# Designing a minibinder for ribosomal protein bS6

The target is small ribosomal subunit protein bS6 from Candidatus Acidulodesulfobacterales.

Target sequence: MTKGGILKNNIFSDINHNFPRKYETVIIINPDLDDSQYNQFIEKIKGIIVKENAEIISISDWGLRKLSYEIKKISKGRYVVIHFLAKSNVVAELERNLRNIEDCLRYQTVLFTNDLESSKEEAVNV

Starting binder: SNEEAIEIVRRSQDRIERRALRKLRRTGSKMAALVFFRELLEDNLDFLEENFSEEQQRMLLPRILEFARSFVRKVEAAQ

All structures and binding effects here are computed rather than measured, so they may be mistaken.

## Helix 3 and the contact with the target's strands

Step 1 puts Lys23→Phe, Arg58→Tyr, Leu61→Tyr and Ala68→Ile into the binder, and predicted affinity is about the same. Tyr61, in helix 3, adds hydrogen bonds to target Asn10 and Asp14, while Phe23 in helix 1 reaches target Leu116. However, binder Arg69 loses its salt bridge to Asp14, so gains and losses may cancel. The starting design stays.

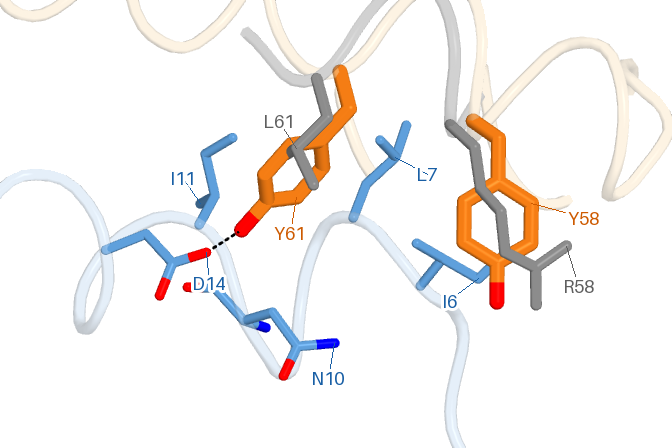
Leu61→Tyr and Arg58→Tyr near target Ile6, Leu7, Asn10, Ile11 and Asp14, with old side chains gray, new ones orange and target residues blue. Throughout, dashed lines are the polar contacts of just the one model drawn; the discussion ignores those that don't recur across predictions.

With Ala32→Arg and Val35→Tyr, both in helix 2, step 2 is predicted to bind better. Ala32 only grazed target Leu85, whereas arginine forms a salt bridge with target Glu55. Tyr35 keeps valine's contacts with target Pro20, Arg21 and Leu85 and extends to Lys22. Longer side chains seem to suit this strand surface, though either could account for the gain. This becomes the best design so far.

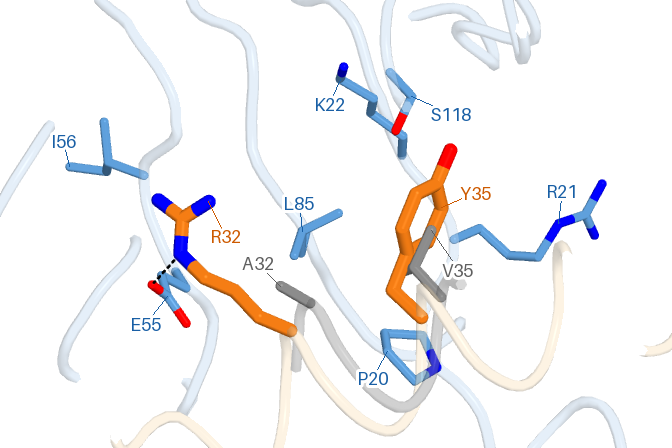
Val35→Tyr and Ala32→Arg beside target Pro20, Arg21, Lys22, Glu55 and Leu85.

## The packing face of helices 2 and 3

Step 3 combines Leu34→Ile, Glu42→Asp, Glu54→Ala and Arg58→Ser, which together are expected to hurt. Ile34 and Asp42 keep the same target partners, but the short Ala54 and Ser58 hardly reach target Ile6, and binder Leu65 loses target Ile11. Thinner coverage of the target's N-terminal helix may be the cost, and the set is dropped.

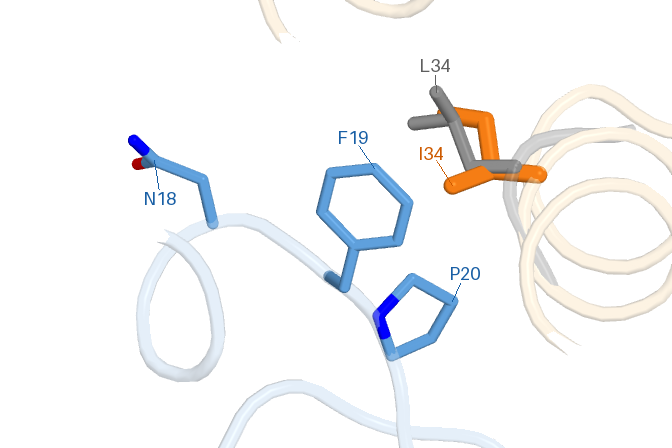
Leu34→Ile beside target Asn18, Phe19 and Pro20.

Predicted affinity is lower in step 4, with Arg26→Met, Leu34→Met, Leu41→Met and Ile64→Phe. Leu41 rested against target Phe12, which the more flexible methionine only brushes, and binder Glu42 loses its salt bridge to target Lys8. Those losses are plausible causes, since Met34 and Phe64 keep their partners and position 26 makes no lasting contact. None is kept.

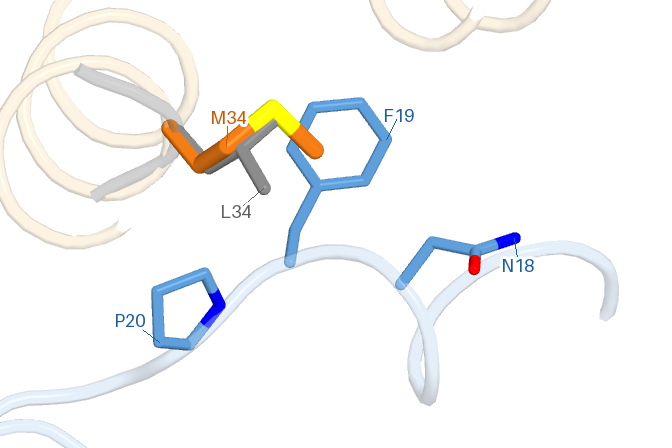
Leu34→Met beside target Asn18, Phe19 and Pro20.

Step 5 tries Lys23→Val and Leu45→Val, leaving predicted affinity essentially unchanged. Position 23 stays off the interface. Val45 gives up target Ile11 but still covers Leu7, Lys8 and Phe12, so a smaller hydrophobic residue appears adequate. The step 2 design remains the reference.

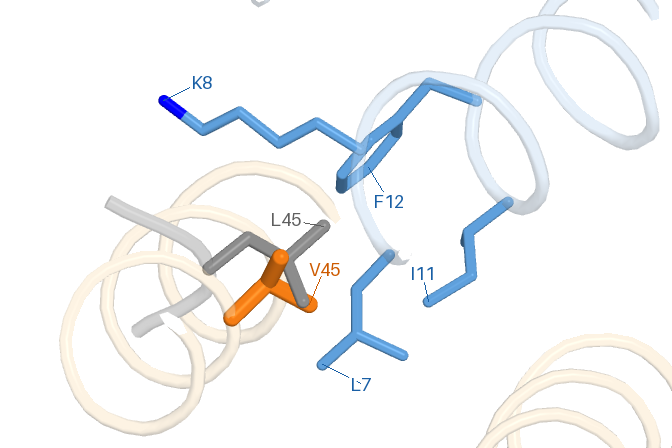
Leu45→Val among target Leu7, Lys8, Ile11 and Phe12.

In step 6, Glu7→Arg, Ser12→Arg, Leu45→Val and Leu61→Gln give a binder whose predicted affinity is higher. Gln61 gives up leucine's contact with target Ile11 but hydrogen-bonds to target Asn10, a good match between amides. Val45 behaves as in step 5, which points toward Gln61 or the helix 1 arginines, although neither arginine holds a target contact. Binder Glu54 and Arg58 leave target Ile6, so that contact looks dispensable. All four substitutions carry forward.

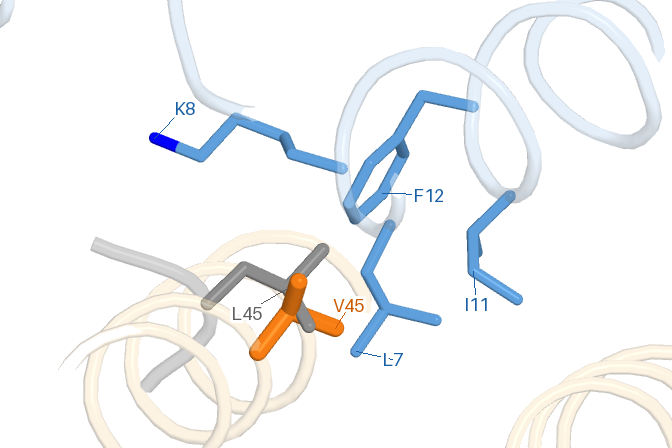
Leu45→Val with target Leu7, Lys8, Ile11 and Phe12.

## Around the target's Phe19 and Pro20

Step 7 brings Met31→Thr, Leu48→Ala, Arg63→Gly and Val72→Pro, and the set is expected to help. Thr31 still sits against target Pro20 and Glu55 and adds a hydrogen bond to the backbone of target Asn53, which might explain the gain. Ala48 nearly loses target Leu7, Gly63 is off the interface, and Pro72 retains target Phe19. Glycine and proline usually destabilize helices, so neither should be assumed helpful. This is now the best design so far.

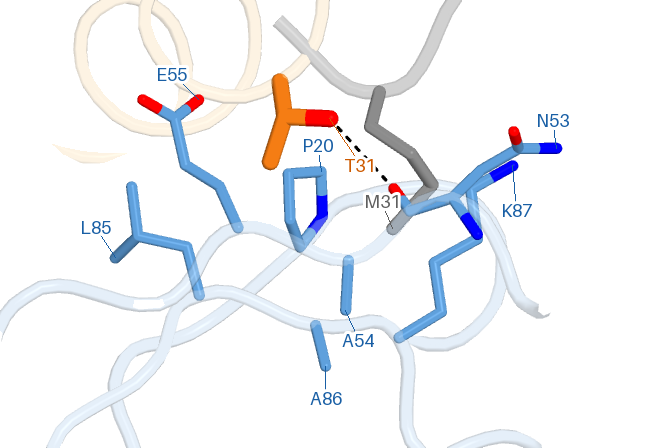
Met31→Thr near target Pro20, Asn53, Glu55 and Leu85.

Phe37→Leu, Ile64→Val, Arg69→Val and Pro72→Val make up step 8, which is predicted to bind far worse. Val69 cannot replace arginine's salt bridge to target Asp14. Leu37 still meets target Phe19, but binder Leu34 loses it, and the Glu42 bridge to target Lys8 breaks. Val72 was present in earlier leading designs, making it a less likely culprit. The set is discarded.

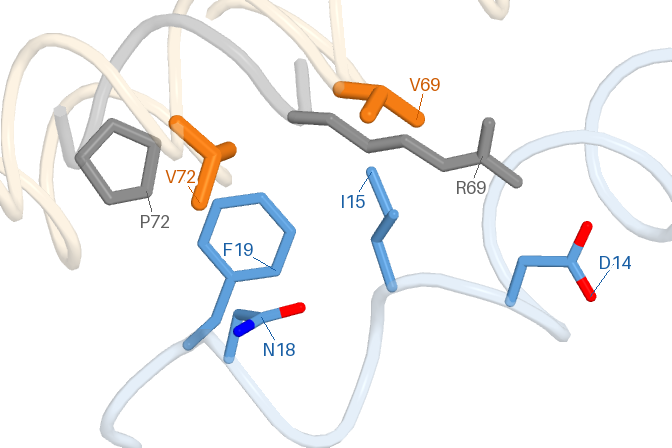
Pro72→Val and Arg69→Val near target Asp14, Ile15, Asn18 and Phe19.

Step 9 tests Arg32→Gln, Leu34→Ile, Ala48→Gly and Leu65→Gly; predicted affinity is much lower. The model cannot place the binder reliably, so only the old contacts offer clues. Glutamine lacks the charge that paired with target Glu55, and Gly65 has no side chain to cover target Ile11. The added glycines may also loosen the helices. The step 7 design stands.

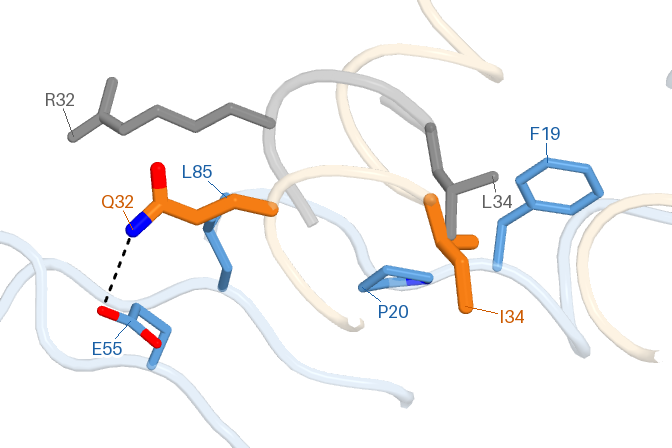
Arg32→Gln and Leu34→Ile with target Phe19, Pro20, Glu55 and Leu85.

Ser29→Asn, Val45→Phe, Arg69→Tyr and Pro72→Tyr, in step 10, are expected to hurt badly. Asn29 preserves the loop's hydrogen bond to target Glu55, Phe45 reaches target Ile11, and Tyr72 hydrogen-bonds to target Lys87. Tyr69 replaces the salt bridge to target Asp14 with hydrogen bonding, while binder Arg38 and Leu65 lose target Phe19 and Ile11, respectively. The rings may disturb existing packing, but the contacts do not explain so large a drop. Nothing carries forward.

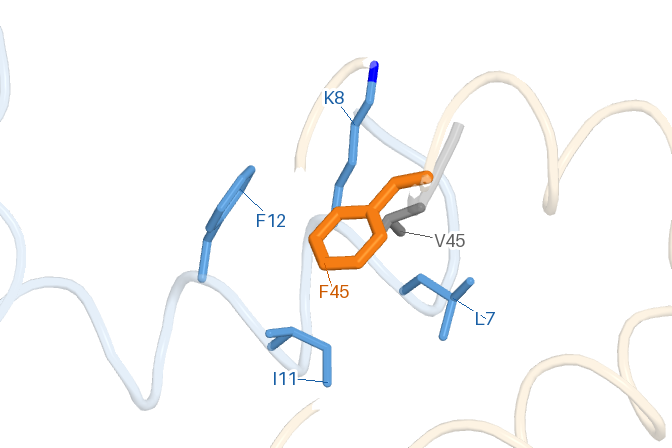
Val45→Phe among target Leu7, Lys8, Ile11 and Phe12.

Step 11 pairs Tyr35→Phe with Ala68→Ile and is predicted to bind worse. Phe35 keeps all of tyrosine's partners. The bulkier Ile68 moves from target Ile15 to Ile11, Asp14 and Phe19, while binder Arg38 and Leu41 leave target Phe12 for Ile15. That repacking could be responsible, but Ile68 also appeared in the neutral step 1, and the missing hydroxyl may matter. Tyr35 and Ala68 stay.

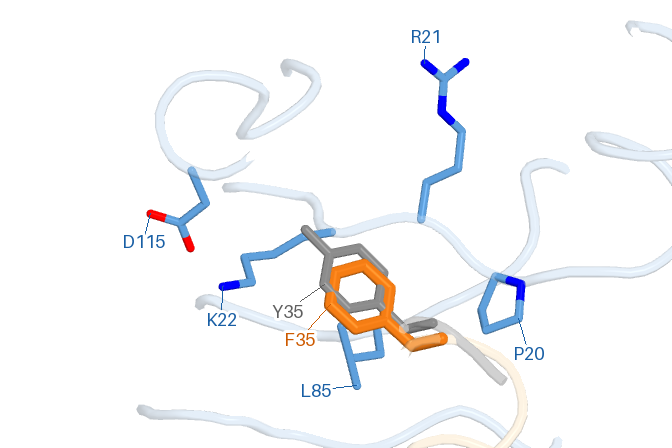
Tyr35→Phe beside target Pro20, Arg21, Lys22 and Leu85.

## The target's N-terminal helix and its flanking loops

For step 12, with Gln61→Asp, Ile64→Arg, Leu65→Gln and Pro72→Ile, predicted affinity is far lower. Asp61 loses the hydrogen bond to target Asn10, and Ile72 spreads onto target Ile15 and Asn18. Target Ile11 is now surrounded by the binder's Asp61, Arg64 and Gln65. Burying polar groups against a hydrophobic side chain is probably costly, even though Gln65 bonds to its backbone. The variant is set aside.

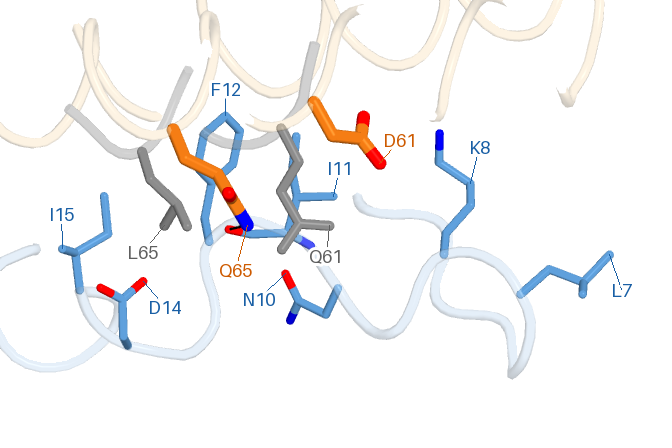
Leu65→Gln and Gln61→Asp near target Leu7, Asn10, Ile11 and Asp14.

Step 13 introduces Leu41→Ile, Glu42→Met, Val45→Trp and Gln57→Tyr, and the result is predicted to bind worse. The binder shifts, with Tyr57 moving from target Leu7 to Lys3. Ile41 and Trp45 both lose target Phe12, and neutral Met42 cannot form a salt bridge with target Lys8. Tryptophan may be too large for this site. These substitutions are not kept.

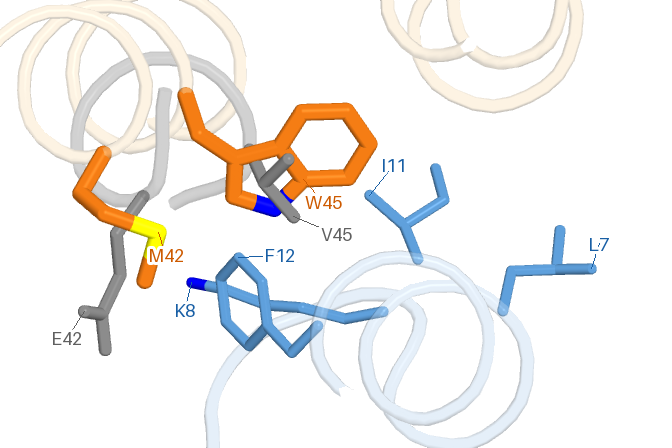
Val45→Trp and Glu42→Met with target Leu7, Lys8, Ile11 and Phe12.

Thr31→Trp, Tyr35→Arg, Leu41→Phe and Val45→Leu follow in step 14 and are expected to hurt substantially. No dependable binding position emerges. Trp31 removes the hydroxyl suited to the backbone of target Asn53, Arg35 puts positive charge where tyrosine met target Arg21 and Lys22, and Phe41 might crowd target Phe12. Leu45 was tolerated earlier, so it is less suspect. The best design so far is unchanged.

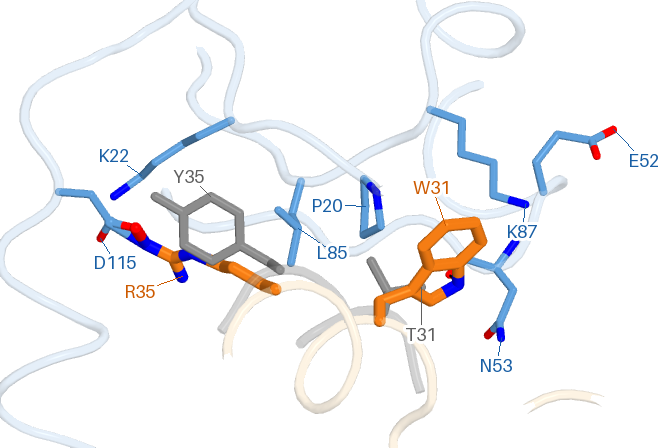
Thr31→Trp and Tyr35→Arg near target Pro20, Lys22, Asn53 and Leu85.

Step 15, with Arg38→His, Leu41→Val, Asp46→Val and Glu49→Leu, is predicted to bind much worse, and its placement is uncertain. Arg38 had lain against target Phe12 and Phe19 while hydrogen-bonding to Asn16. Asp46 had paired with target Lys8, and Glu49 had bonded to the backbone of target Gly5, Leu7 and Lys8. Valine and leucine side chains cannot supply those polar interactions, a likely reason for the drop. The set is rejected.

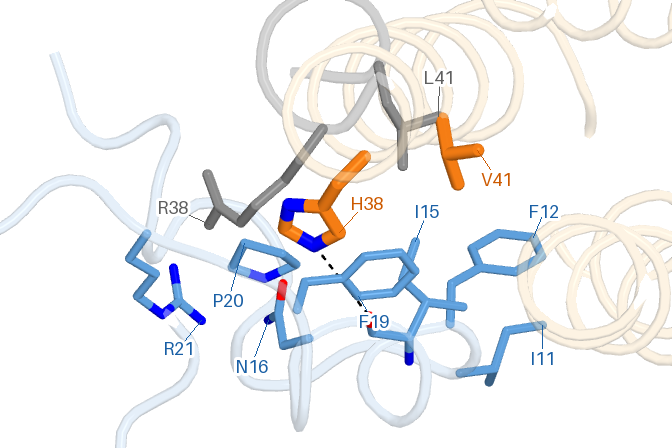
Arg38→His and Leu41→Val near target Phe12, Asn16, Phe19 and Arg21.

Predicted affinity is far lower for step 16, which makes Tyr35→Leu, Val45→Asp, Gln61→Val and Leu65→Tyr. Again the modelled arrangement is too uncertain to interpret. Asp45 would place a charge against target Leu7 and Phe12, Val61 cannot hydrogen-bond to target Asn10, and Leu35 gives up the ring that reached target Lys22. Any of these could contribute, and none is adopted.

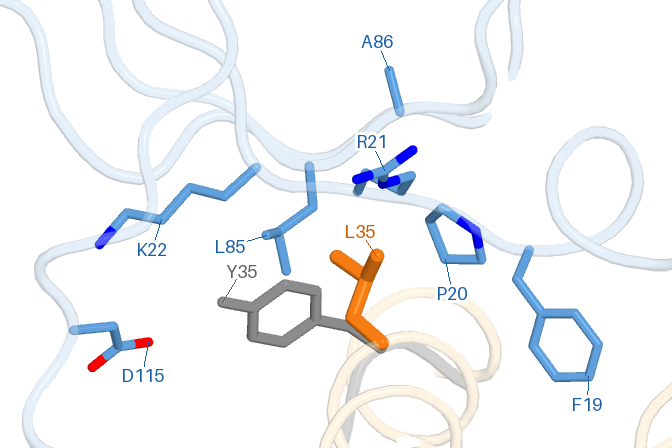
Tyr35→Leu near target Pro20, Arg21, Lys22 and Leu85, with the variant laid onto the earlier design's pose.

Step 17 applies Leu41→Tyr, Val45→Gln, Glu49→Gln and Ile64→Leu, a combination expected to hurt severely. Tyr41 and Gln45 no longer cover target Phe12, and Leu64 trades target Ile11 for Leu7. Gln49 loses glutamate's backbone hydrogen bonds, and binder Glu42 separates from target Lys8. A carboxylate probably suits the exposed backbone NH groups at the start of the target helix better than a neutral amide. The step 7 design is retained.

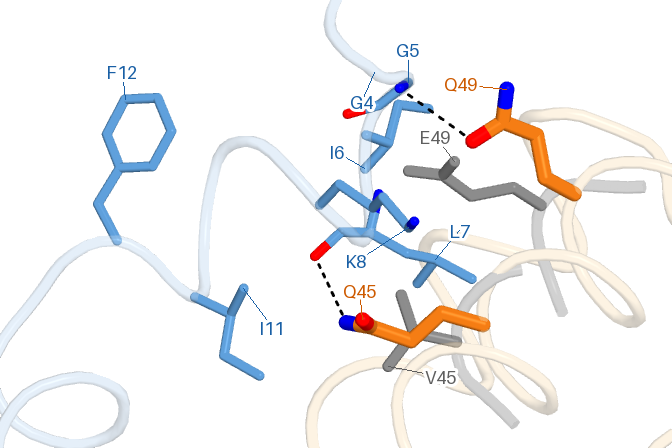
Glu49→Gln and Val45→Gln near target Gly5, Leu7, Lys8 and Phe12.

With Ser29→His and Glu49→Asp, step 18 is predicted to bind far worse. The binder shifts, neither new residue holds a target contact, and Glu42 loses target Lys8. Aspartate keeps the charge but may be too short to reach the target backbone. His29 also forfeits the hydrogen bond to target Glu55, so the blame cannot be assigned to one substitution. Both are dropped.

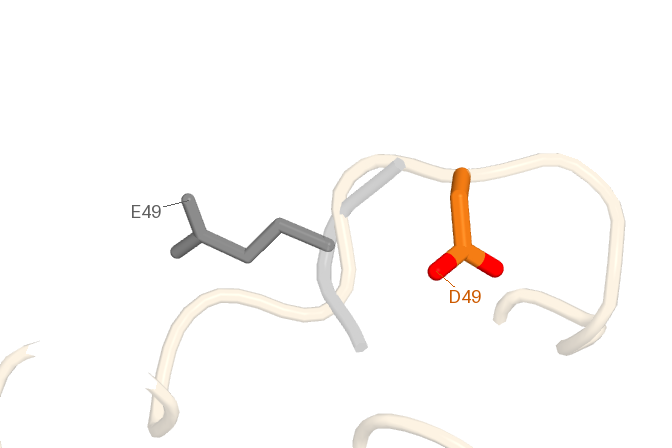
Glu49→Asp, with the old binder laid onto the new pose and no target residue close enough to draw.

## What this target wants from a binder

The best design overall comes from step 7, combines the substitutions of steps 2, 6 and 7, and is predicted to bind far better than the start.

Final binder: SNEEAIRIVRRRQDRIERRALRKLRRTGSKTRALYFFRELLEDNVDFAEENFSEEQQRMLQPGILEFARSFPRKVEAAQ

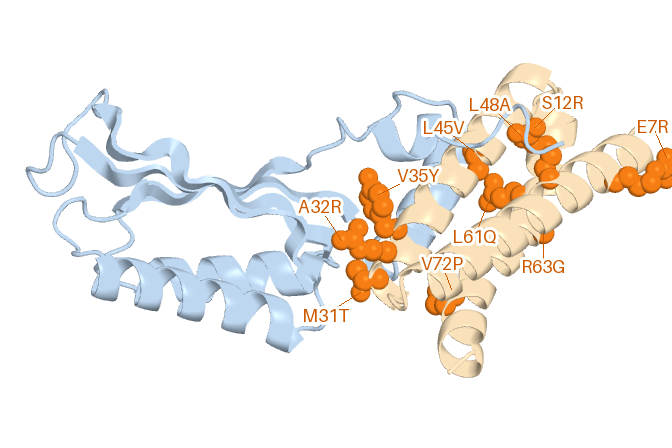
The final complex, with the target pale blue, the binder pale orange and side chains that differ from the start as orange spheres.

Along the target's N-terminal helix, the predictions favor moderately sized hydrophobic residues: binder Leu41 against Phe12, valine or leucine at 45 against Leu7 and Phe12, and Ile64 and Leu65 against Ile11. Binder Leu34, Phe37 and Arg38 cover target Phe19.

Around that core, they favor matched polar groups. Binder Glu49 meets the target backbone, Glu42 and Asp46 pair with target Lys8, Gln61 with Asn10, and Arg69 with Asp14. At the other end, binder Ser29 and Arg32 engage target Glu55, Thr31 bonds to the Asn53 backbone, and Tyr35 lies across Pro20, Lys22 and Leu85.

The predictions disfavor sets that put polar residues at 45, 64 or 65, place large rings at 41 or 45, or replace Glu49. Because substitutions always came in groups, these preferences are inferences, and added contacts alone do not reliably mean higher predicted affinity.